How do you get hold of a protein surface that is both greasy and positively charged? The site here, on the UPF0102 protein SAR116_1625 from Puniceispirillum, mixes leucines and a tryptophan with several arginines. A binder has to cover the nonpolar side chains without stranding the charged ones away from water.

The target sequence is: MATADHTGSNMPITNRTPHKTSPHKTSKSARFKAAEKAGHLAEARAALWYRLRGFRILARRWHSHVGEIDIIAQRGALLVFCEVKYRQQDIHSASPSTRQQKRITRAASLFMAASPQHHNHQCRFDVILIERKPHALWSRLIPIINAW

The starting design, a helical minibinder of 93 residues, is: MLKRIMKVLKDFVRSNDSFSPEVIKVVLEVVAQFAEDNGVDIDELKEFAKKFVKYLKYNFPKNDEDDEEIDEIVEEYSKKIKKQKKKLKKKIQ

A model of the two together, with the target as the first chain:
Amino acid sequence: MATADHTGSNMPITNRTPHKTSPHKTSKSARFKAAEKAGHLAEARAALWYRLRGFRILARRWHSHVGEIDIIAQRGALLVFCEVKYRQQDIHSASPSTRQQKRITRAASLFMAASPQHHNHQCRFDVILIERKPHALWSRLIPIINAW
Amino acid sequence: MLKRIMKVLKDFVRSNDSFSPEVIKVVLEVVAQFAEDNGVDIDELKEFAKKFVKYLKYNFPKNDEDDEEIDEIVEEYSKKIKKQKKKLKKKIQ
Repeated sequence: MATADHTGSNMPITNRTPHKTSPHKTSKSARFKAAEKAGHLAEARAALWYRLRGFRILARRWHSHVGEIDIIAQRGALLVFCEVKYRQQDIHSASPSTRQQKRITRAASLFMAASPQHHNHQCRFDVILIERKPHALWSRLIPIINAW
Repeated sequence: MLKRIMKVLKDFVRSNDSFSPEVIKVVLEVVAQFAEDNGVDIDELKEFAKKFVKYLKYNFPKNDEDDEEIDEIVEEYSKKIKKQKKKLKKKIQ
């Protein structure tokens, strides 16, 4: 007798997907994948820093044909275009390259052109460094205001 | 000030899968640095952190292992804050 035939109820349905989510281990994806998402968390931390200082976040990872801006924030008549850098060691550059600065500046011009309400606003270009040094009690956010 | 900070932190946690120990650590680092930069009293900061953790535990069902890990992270940062306060006191003298 072959395996016969217990073709029974293959339940032509795929099973219900379990719950809405895929099966998760107890130490959820956040624990294993948080290090892989360090850049995303660094941007979120920089956005928090601006929000705590009264800024409204207008965009994150704003894309244009000429460049990308990590954070666009506003407080009153001040409009800030921010690049976020995560540095675990001193070997990483703290400042964007001149080429990157030009791309961000061109992208900021596009953003302003598309939004006439910002016509009279002041522009500022910042760099936010997220740094973890061996002797620090915690990671620090180092704002470099008016970086260029 | 502290009320606005709480709101901003709640929104952040909701955006990033609210119960990750990594996210909680980022939150505590942001609050600690903000308080240091603005001179917020360390005891007020501790009470703020306790309220925030209580909010997370009450509003986000999770397993006991995550709760214990978060308690450990909060205690670790409380010790760091006390150590930082000690350093500042020595500098003034």

The binder's first helix lies against a helical stretch of the target around Leu48, Arg51 and Leu52. Its second runs past target Arg45 to a loop containing Trp138, which its fourth helix also touches. All the structures and outcomes below come from computation, with no experiments behind them. Each variant is built on the best design so far, the incumbent, and compared with it.

## Position 63

What does N63D do in one of the binder's loops? Predicted affinity stays about the same. Neither asparagine nor aspartate makes a lasting contact with the target, so the new charge has no evident partner. The starting design remains the incumbent.

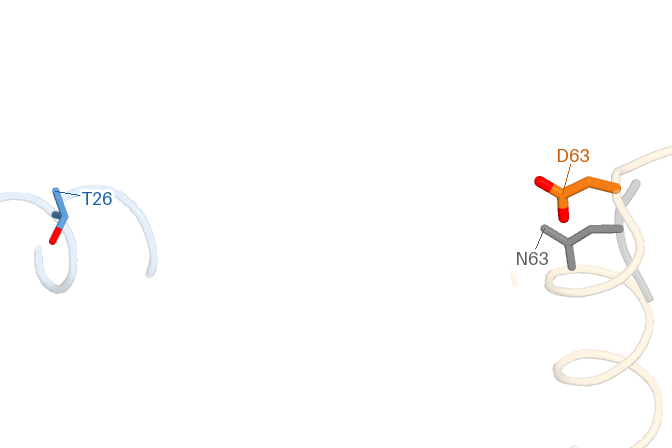
N63D near target Thr26, with the old side chain in gray, the new one in orange and target residues in blue. Only one of the repeated predictions is pictured each time, with dashes for its possible hydrogen bonds; the text counts only contacts that most of the models share.

## Position 12

How does the first helix respond to F12N? The modelled interface is about as good as before. Binder Phe12 rests against target Ala44 and Leu48, whereas Asn12 hydrogen bonds to target Arg51. The polar gain may offset the nonpolar loss, and the mutation is not kept.

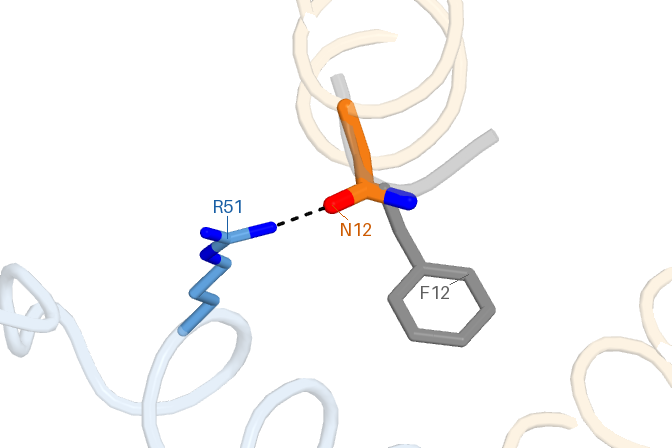
F12N beside target Arg51, with the old binder laid onto the new pose.

## Positions 5 and 76

What comes of pairing I5Y/E76D? This variant is predicted to bind more tightly and becomes the incumbent. Binder Tyr5, in the first helix, leans on target Leu52 just as isoleucine did, while position 76, in the fourth, has no stable target contact before or after. The contacts do not explain the gain, and neither mutation can claim it alone.

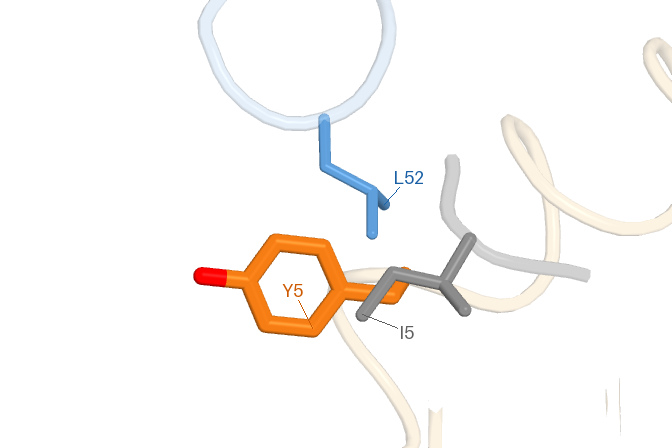
I5Y next to target Leu52.

## Positions 29, 69 and 77

How does E29S/E69R/Y77E fare? Predicted affinity is lower, and the variant is dropped. It cannot be placed on the target with confidence, so its contacts are unknown.

In the incumbent, second-helix Glu29 forms a salt bridge with target Arg45 and a hydrogen bond with Ser139. In the fourth helix, Tyr77 touches target Trp138, while Glu69 has no regular partner. Shortening residue 29 and replacing an aromatic ring with a charge could both cost something, but their effects cannot be separated.

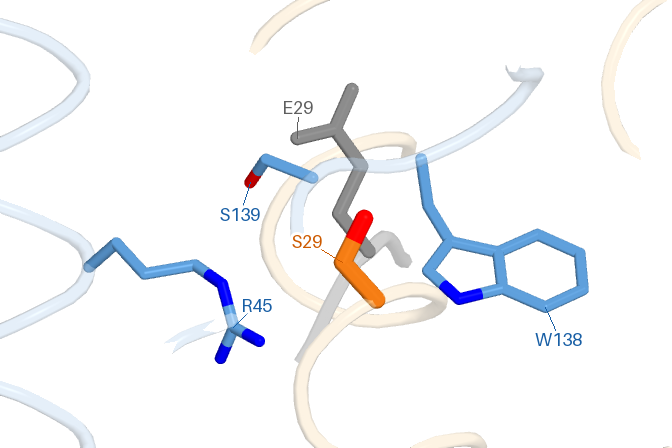
E29S with target Arg45, Trp138 and Ser139.

## Positions 15, 29 and 32

What happens with S15E/E29N/A32M? The modelled interface improves, and all three mutations are carried forward. In the binder's first helix, Glu15 turns serine's hydrogen bond with target Arg51 into a salt bridge. In the second, Asn29 gives up the salt bridge to target Arg45 but still hydrogen bonds to Ser139, and Met32 offers target Trp138 a longer, more pliable side chain than alanine did. Binder Tyr77 loses its contact with that tryptophan.

The new charge pair or the methionine may supply the gain. Either way, a design can advance without an acid at position 29.

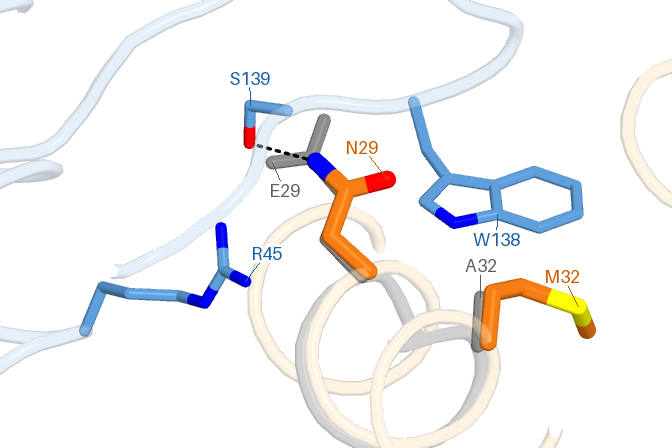
E29N/A32M with target Arg45, Trp138 and Ser139.

## Back to position 5

What does Y5L do on its own? Predicted affinity is higher, and Leu5 joins the incumbent. Both side chains touch target Leu52, but now neighbouring binder Arg4 also hydrogen bonds to the backbone of target Arg51 and Leu52. The more compact leucine may let this end of the first helix settle into a better position.

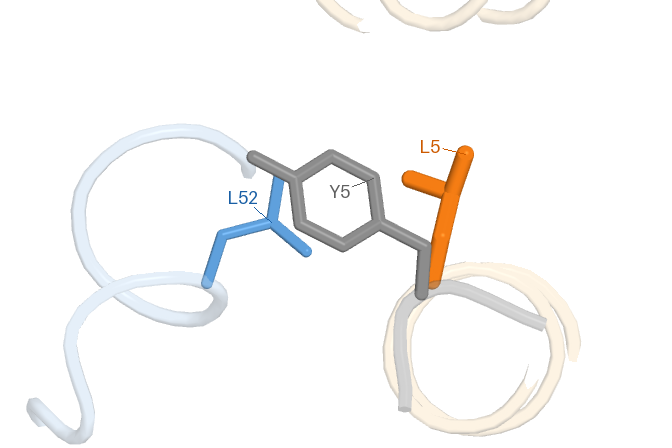
Y5L next to target Leu52.

## Position 84

Does Q84V change anything in the fourth helix? The variant is predicted to bind about as tightly as the incumbent and is set aside. Binder Gln84 touches target Leu137, while Val84 touches Trp138 instead, and binder Arg4 loses its hydrogen bond to the target's Leu52 backbone. Valine seems to trade one contact for another at no net profit.

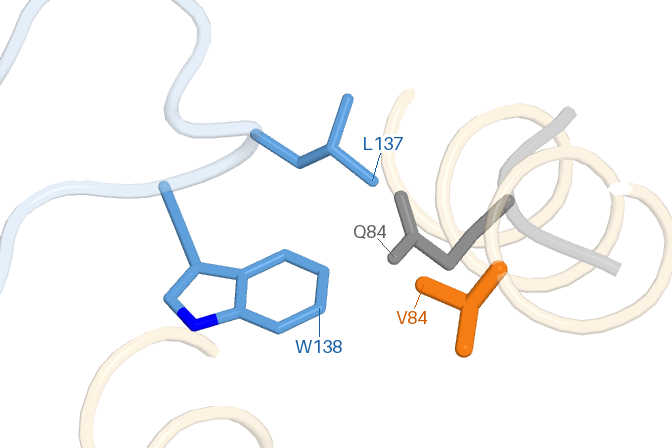
Q84V with target Leu137 and Trp138.

## Positions 8, 23 and 77

What is the combined effect of V8E/V23I/Y77W? Predicted affinity hardly moves, so none of these is kept. Binder Glu8 preserves valine's contacts with target Arg51 and Leu52 and adds a salt bridge to that arginine, as does binder Asp11. Ile23, in the second helix, newly reaches target Leu41.

Against that, Trp77 finds no stable contact where tyrosine grazed target Trp138, binder Leu9 leaves target Leu48, and binder Arg4 again loses its bond to the Leu52 backbone. Extra salt bridges do not guarantee a better design.

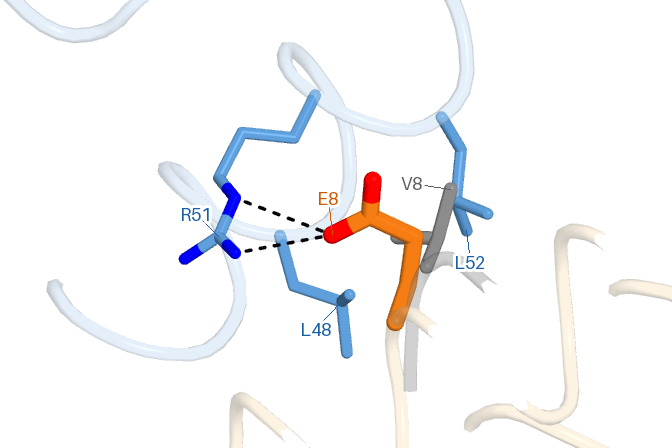
V8E with target Leu48, Arg51 and Leu52.

## Positions 12, 15 and 37

Where does F12N/E15V/D37E lead? The modelled interface deteriorates, and the incumbent stands. Binder Asn12 touches target Leu48 and hydrogen bonds to Arg51, but gives up Ala44. Val15 cannot replace glutamate's salt bridge to Arg51, and Glu37, in the second helix, only brushes target Arg140, with which aspartate had paired. Binder Lys80 gains contact with target Trp138, while binder Arg4 loses its bond to the Leu52 backbone.

Since F12N alone was neutral in the starting design, the lost salt bridges are the likelier cause, though neither is tested separately.

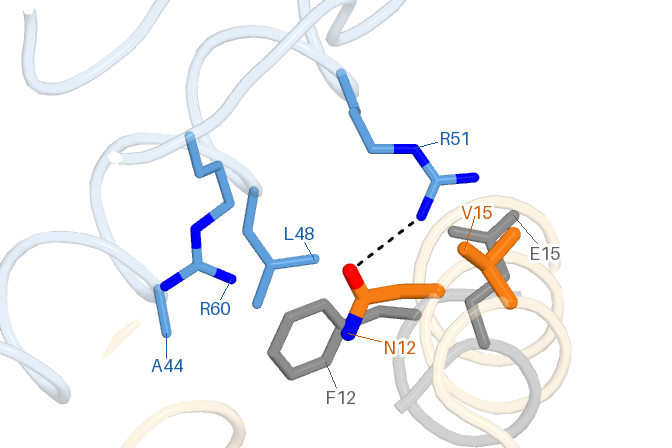
F12N/E15V with target Ala44, Leu48, Arg51 and Arg60.

## Positions 22, 33 and 80

And what of E22N/Q33N/K80E? The variant is predicted to bind more tightly, making it the new incumbent. Binder Asn22 stays against target Lys37 and Leu41, without glutamate's salt bridge to the lysine. Asn33 keeps glutamine's hydrogen bond to target Arg45, but leaves Arg140 and Leu141 and bonds to the Ser139 backbone. Binder Asn29 now also bonds to Arg45 and that backbone, and touches Trp138. Binder Leu9 and Val30 lose contact with target Leu48 and Arg45, respectively.

In the fourth helix, Lys80 had sat close to target Arg132, a like charge. Glu80 removes that pairing and lies against target Leu137 and Trp138, though without lysine's bond to the Leu137 backbone. Less repulsion and a rearranged hydrogen bond network are both plausible sources of the gain.

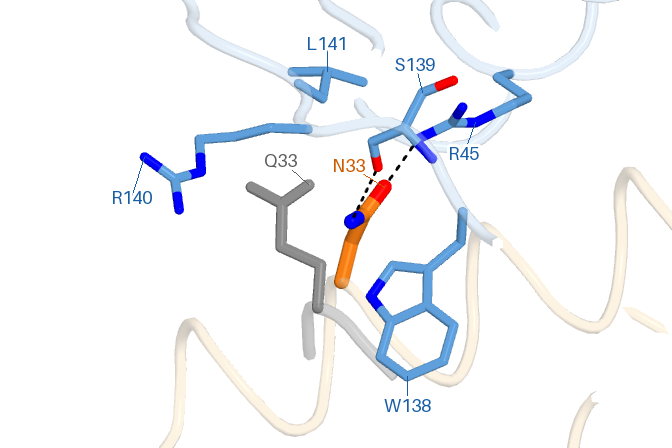
Q33N with target Arg45, Trp138, Ser139, Arg140 and Leu141.

## Position 65

Does shortening an acid with E65D matter? The modelled interface is essentially unchanged, and so the incumbent stays. This fourth-helix position keeps its charge and holds no contact with the target in either form.

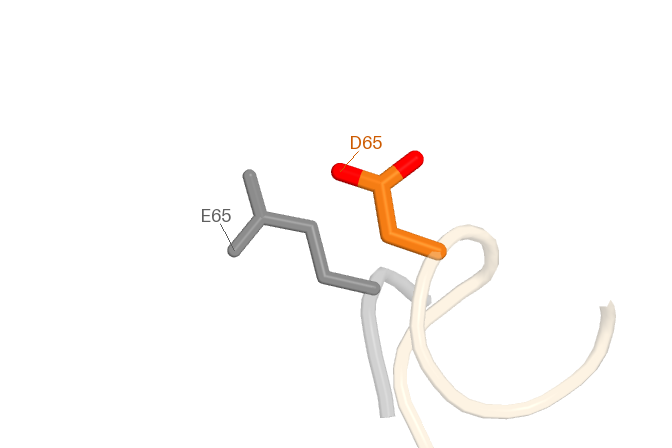
E65D, with no target residue close enough to draw.

## Position 29 by itself

What follows from N29S? The design is predicted to bind more weakly, so Asn29 is retained. Serine still touches target Trp138 and bonds to the Ser139 backbone, but loses both the hydrogen bond and the packing with target Arg45. Binder Val30 regains contact with that arginine, apparently without making up for it. Serine is probably too short to link the target's helix and loop, which may also have hurt the earlier variant containing E29S.

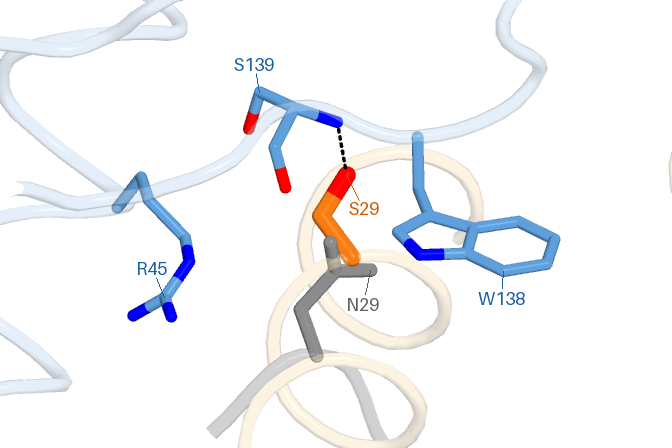
N29S with target Arg45, Trp138 and Ser139.

## Position 8 by itself

How does the binder take V8A? Predicted affinity is far lower, and valine stays. Binder Ala8 still touches target Leu52 but no longer reaches Arg51. Farther away, binder Asn29 loses its hydrogen bond to target Arg45, although binder Val30 gains contact with Arg45 and binder Glu36 pairs with target Arg140.

Glutamate, which was tolerated here alongside other mutations, touched both Arg51 and Leu52, as valine does. That suggests position 8 needs enough bulk to span the two, and that removing it disturbs the wider fit.

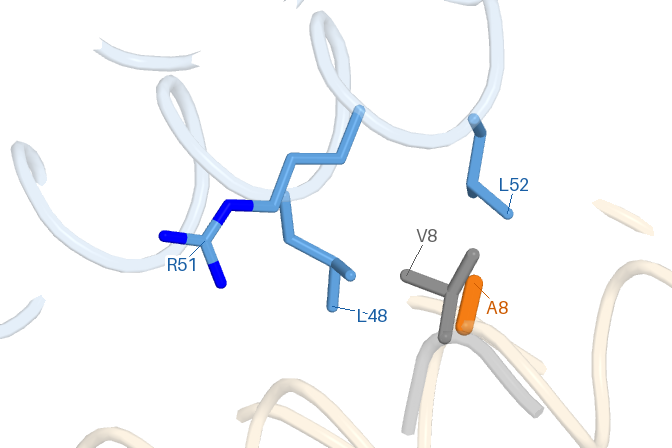
V8A with target Leu48, Arg51 and Leu52.

## Positions 12, 49 and 74

What does F12Y/A49L/V74I bring? The modelled interface improves, and the variant takes over as incumbent. Binder Tyr12 covers target Ala44 and Leu48 as phenylalanine did. Position 49, in the third helix, and position 74, in the fourth, have no persistent target contact before or after. Binder Val26 gains contact with target Ala44, while binder Lys25 comes near the like charge of target Lys37.

The larger side chains might subtly adjust the helical bundle, but the contacts give no clear explanation.

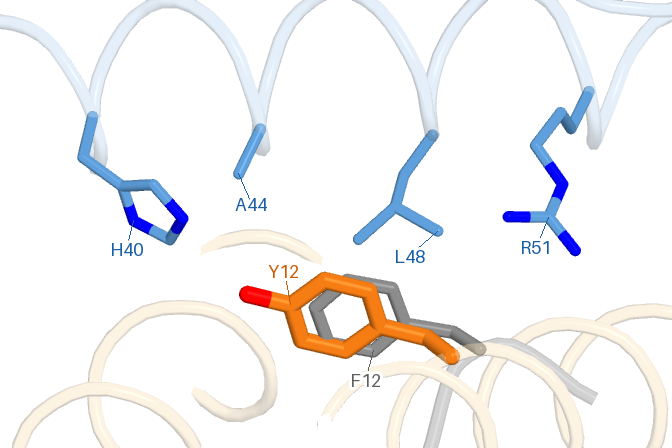
F12Y with target His40, Ala44, Leu48 and Arg51.

## Position 75

Is there any effect from E75D? Predicted affinity is much as it was, and the mutation is left behind. Neither acid at this fourth-helix position engages the target consistently, so side-chain length probably matters little.

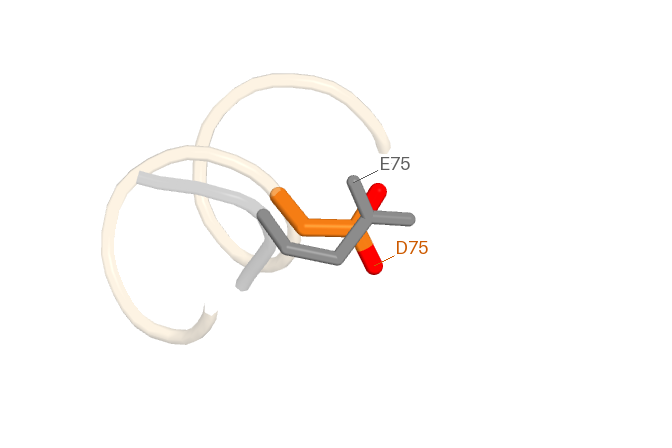
E75D, with no target residue near enough to be shown.

## Back to position 84

What about Q84I? This variant is predicted to bind more tightly and replaces the incumbent. By now binder Gln84 lies against target Trp138, and Ile84 meets the same ring with a wholly nonpolar side chain. Binder Lys25 also no longer sits close to target Lys37.

Valine brought no gain here, so being nonpolar may not be enough. Isoleucine's extra carbon could give a closer fit, although the two were tried in different incumbents.

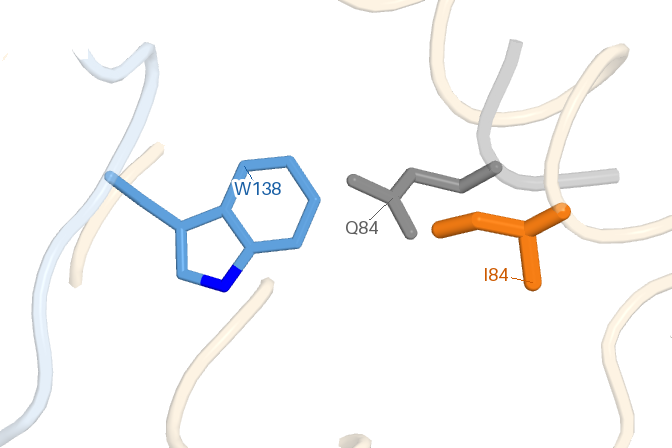
Q84I against target Trp138.

## Positions 5 and 26

How does L5E/V26I turn out? Predicted affinity is lower, and both mutations are discarded. Binder Glu5 still touches target Leu52, but brings a charge to a nonpolar neighbour. Ile26, in the second helix, adds target Ala44 to valine's contacts with Leu41 and Arg45. Binder Leu9 gains contact with target Leu48, and binder Val30 and Phe34 with Leu52.

However, binder Tyr12 loses Ala44 and binder Asn33 loses its hydrogen bond to Arg45. The misplaced charge or crowding by isoleucine could be responsible.

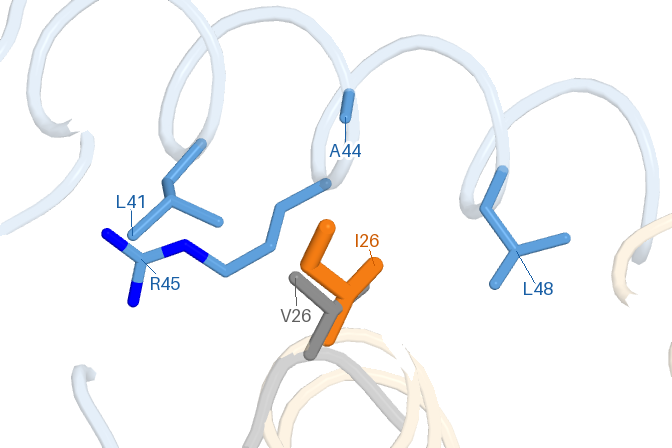
V26I with target Leu41, Ala44, Arg45 and Leu48.

## What this target wants

The best design overall is the incumbent that emerged from Q84I. It is predicted to bind far more tightly than the starting design, with a confidently modelled interface.

Its sequence is: MLKRLMKVLKDYVRENDSFSPNVIKVVLNVVMNFAEDNGVDIDELKEFLKKFVKYLKYNFPKNDEDDEEIDEIIEDYSKEIKKIKKKLKKKIQ

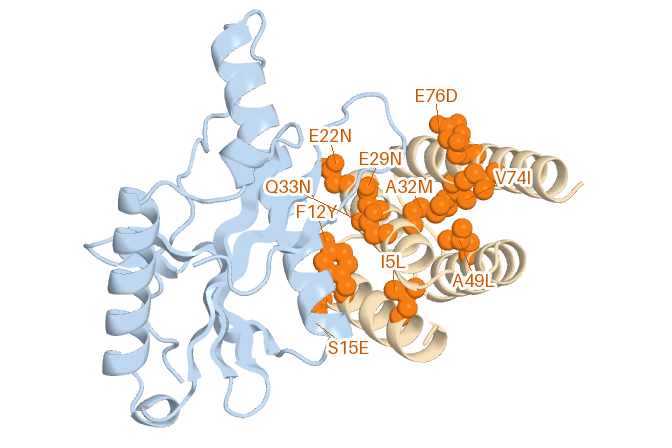
The whole final complex, with the target in pale blue, the binder in pale orange and side chains that differ from the start as orange spheres.

Along the binder's first helix, the predictions favor leucine over tyrosine at position 5, against target Leu52, and a side chain at 8 large enough to reach both Arg51 and Leu52, such as valine. The best design also has a tyrosine at 12 over target Ala44 and Leu48, though an aromatic ring is not clearly essential, and a glutamate at 15 paired with Arg51.

In the second helix, they favor asparagines at 29 and 33 that link target Arg45 to the Ser139 backbone, with the more direct evidence at 29. Binder Val26 and Val30 provide nonpolar cover along the target's helix. Around target Leu137 and Trp138, the favored arrangement is a shell of binder Met32, Tyr77, Glu80 and Ile84, of which only the isoleucine was shown to help by itself.

The predictions argue most clearly against shrinking position 8 to alanine or 29 to serine. More tentatively, they discourage a charge at 5, a positive residue at 80, and giving up the salt bridges to target Arg51 and Arg140 together. Conservative swaps at 63, 65 and 75, which make no lasting target contact, are predicted to change little.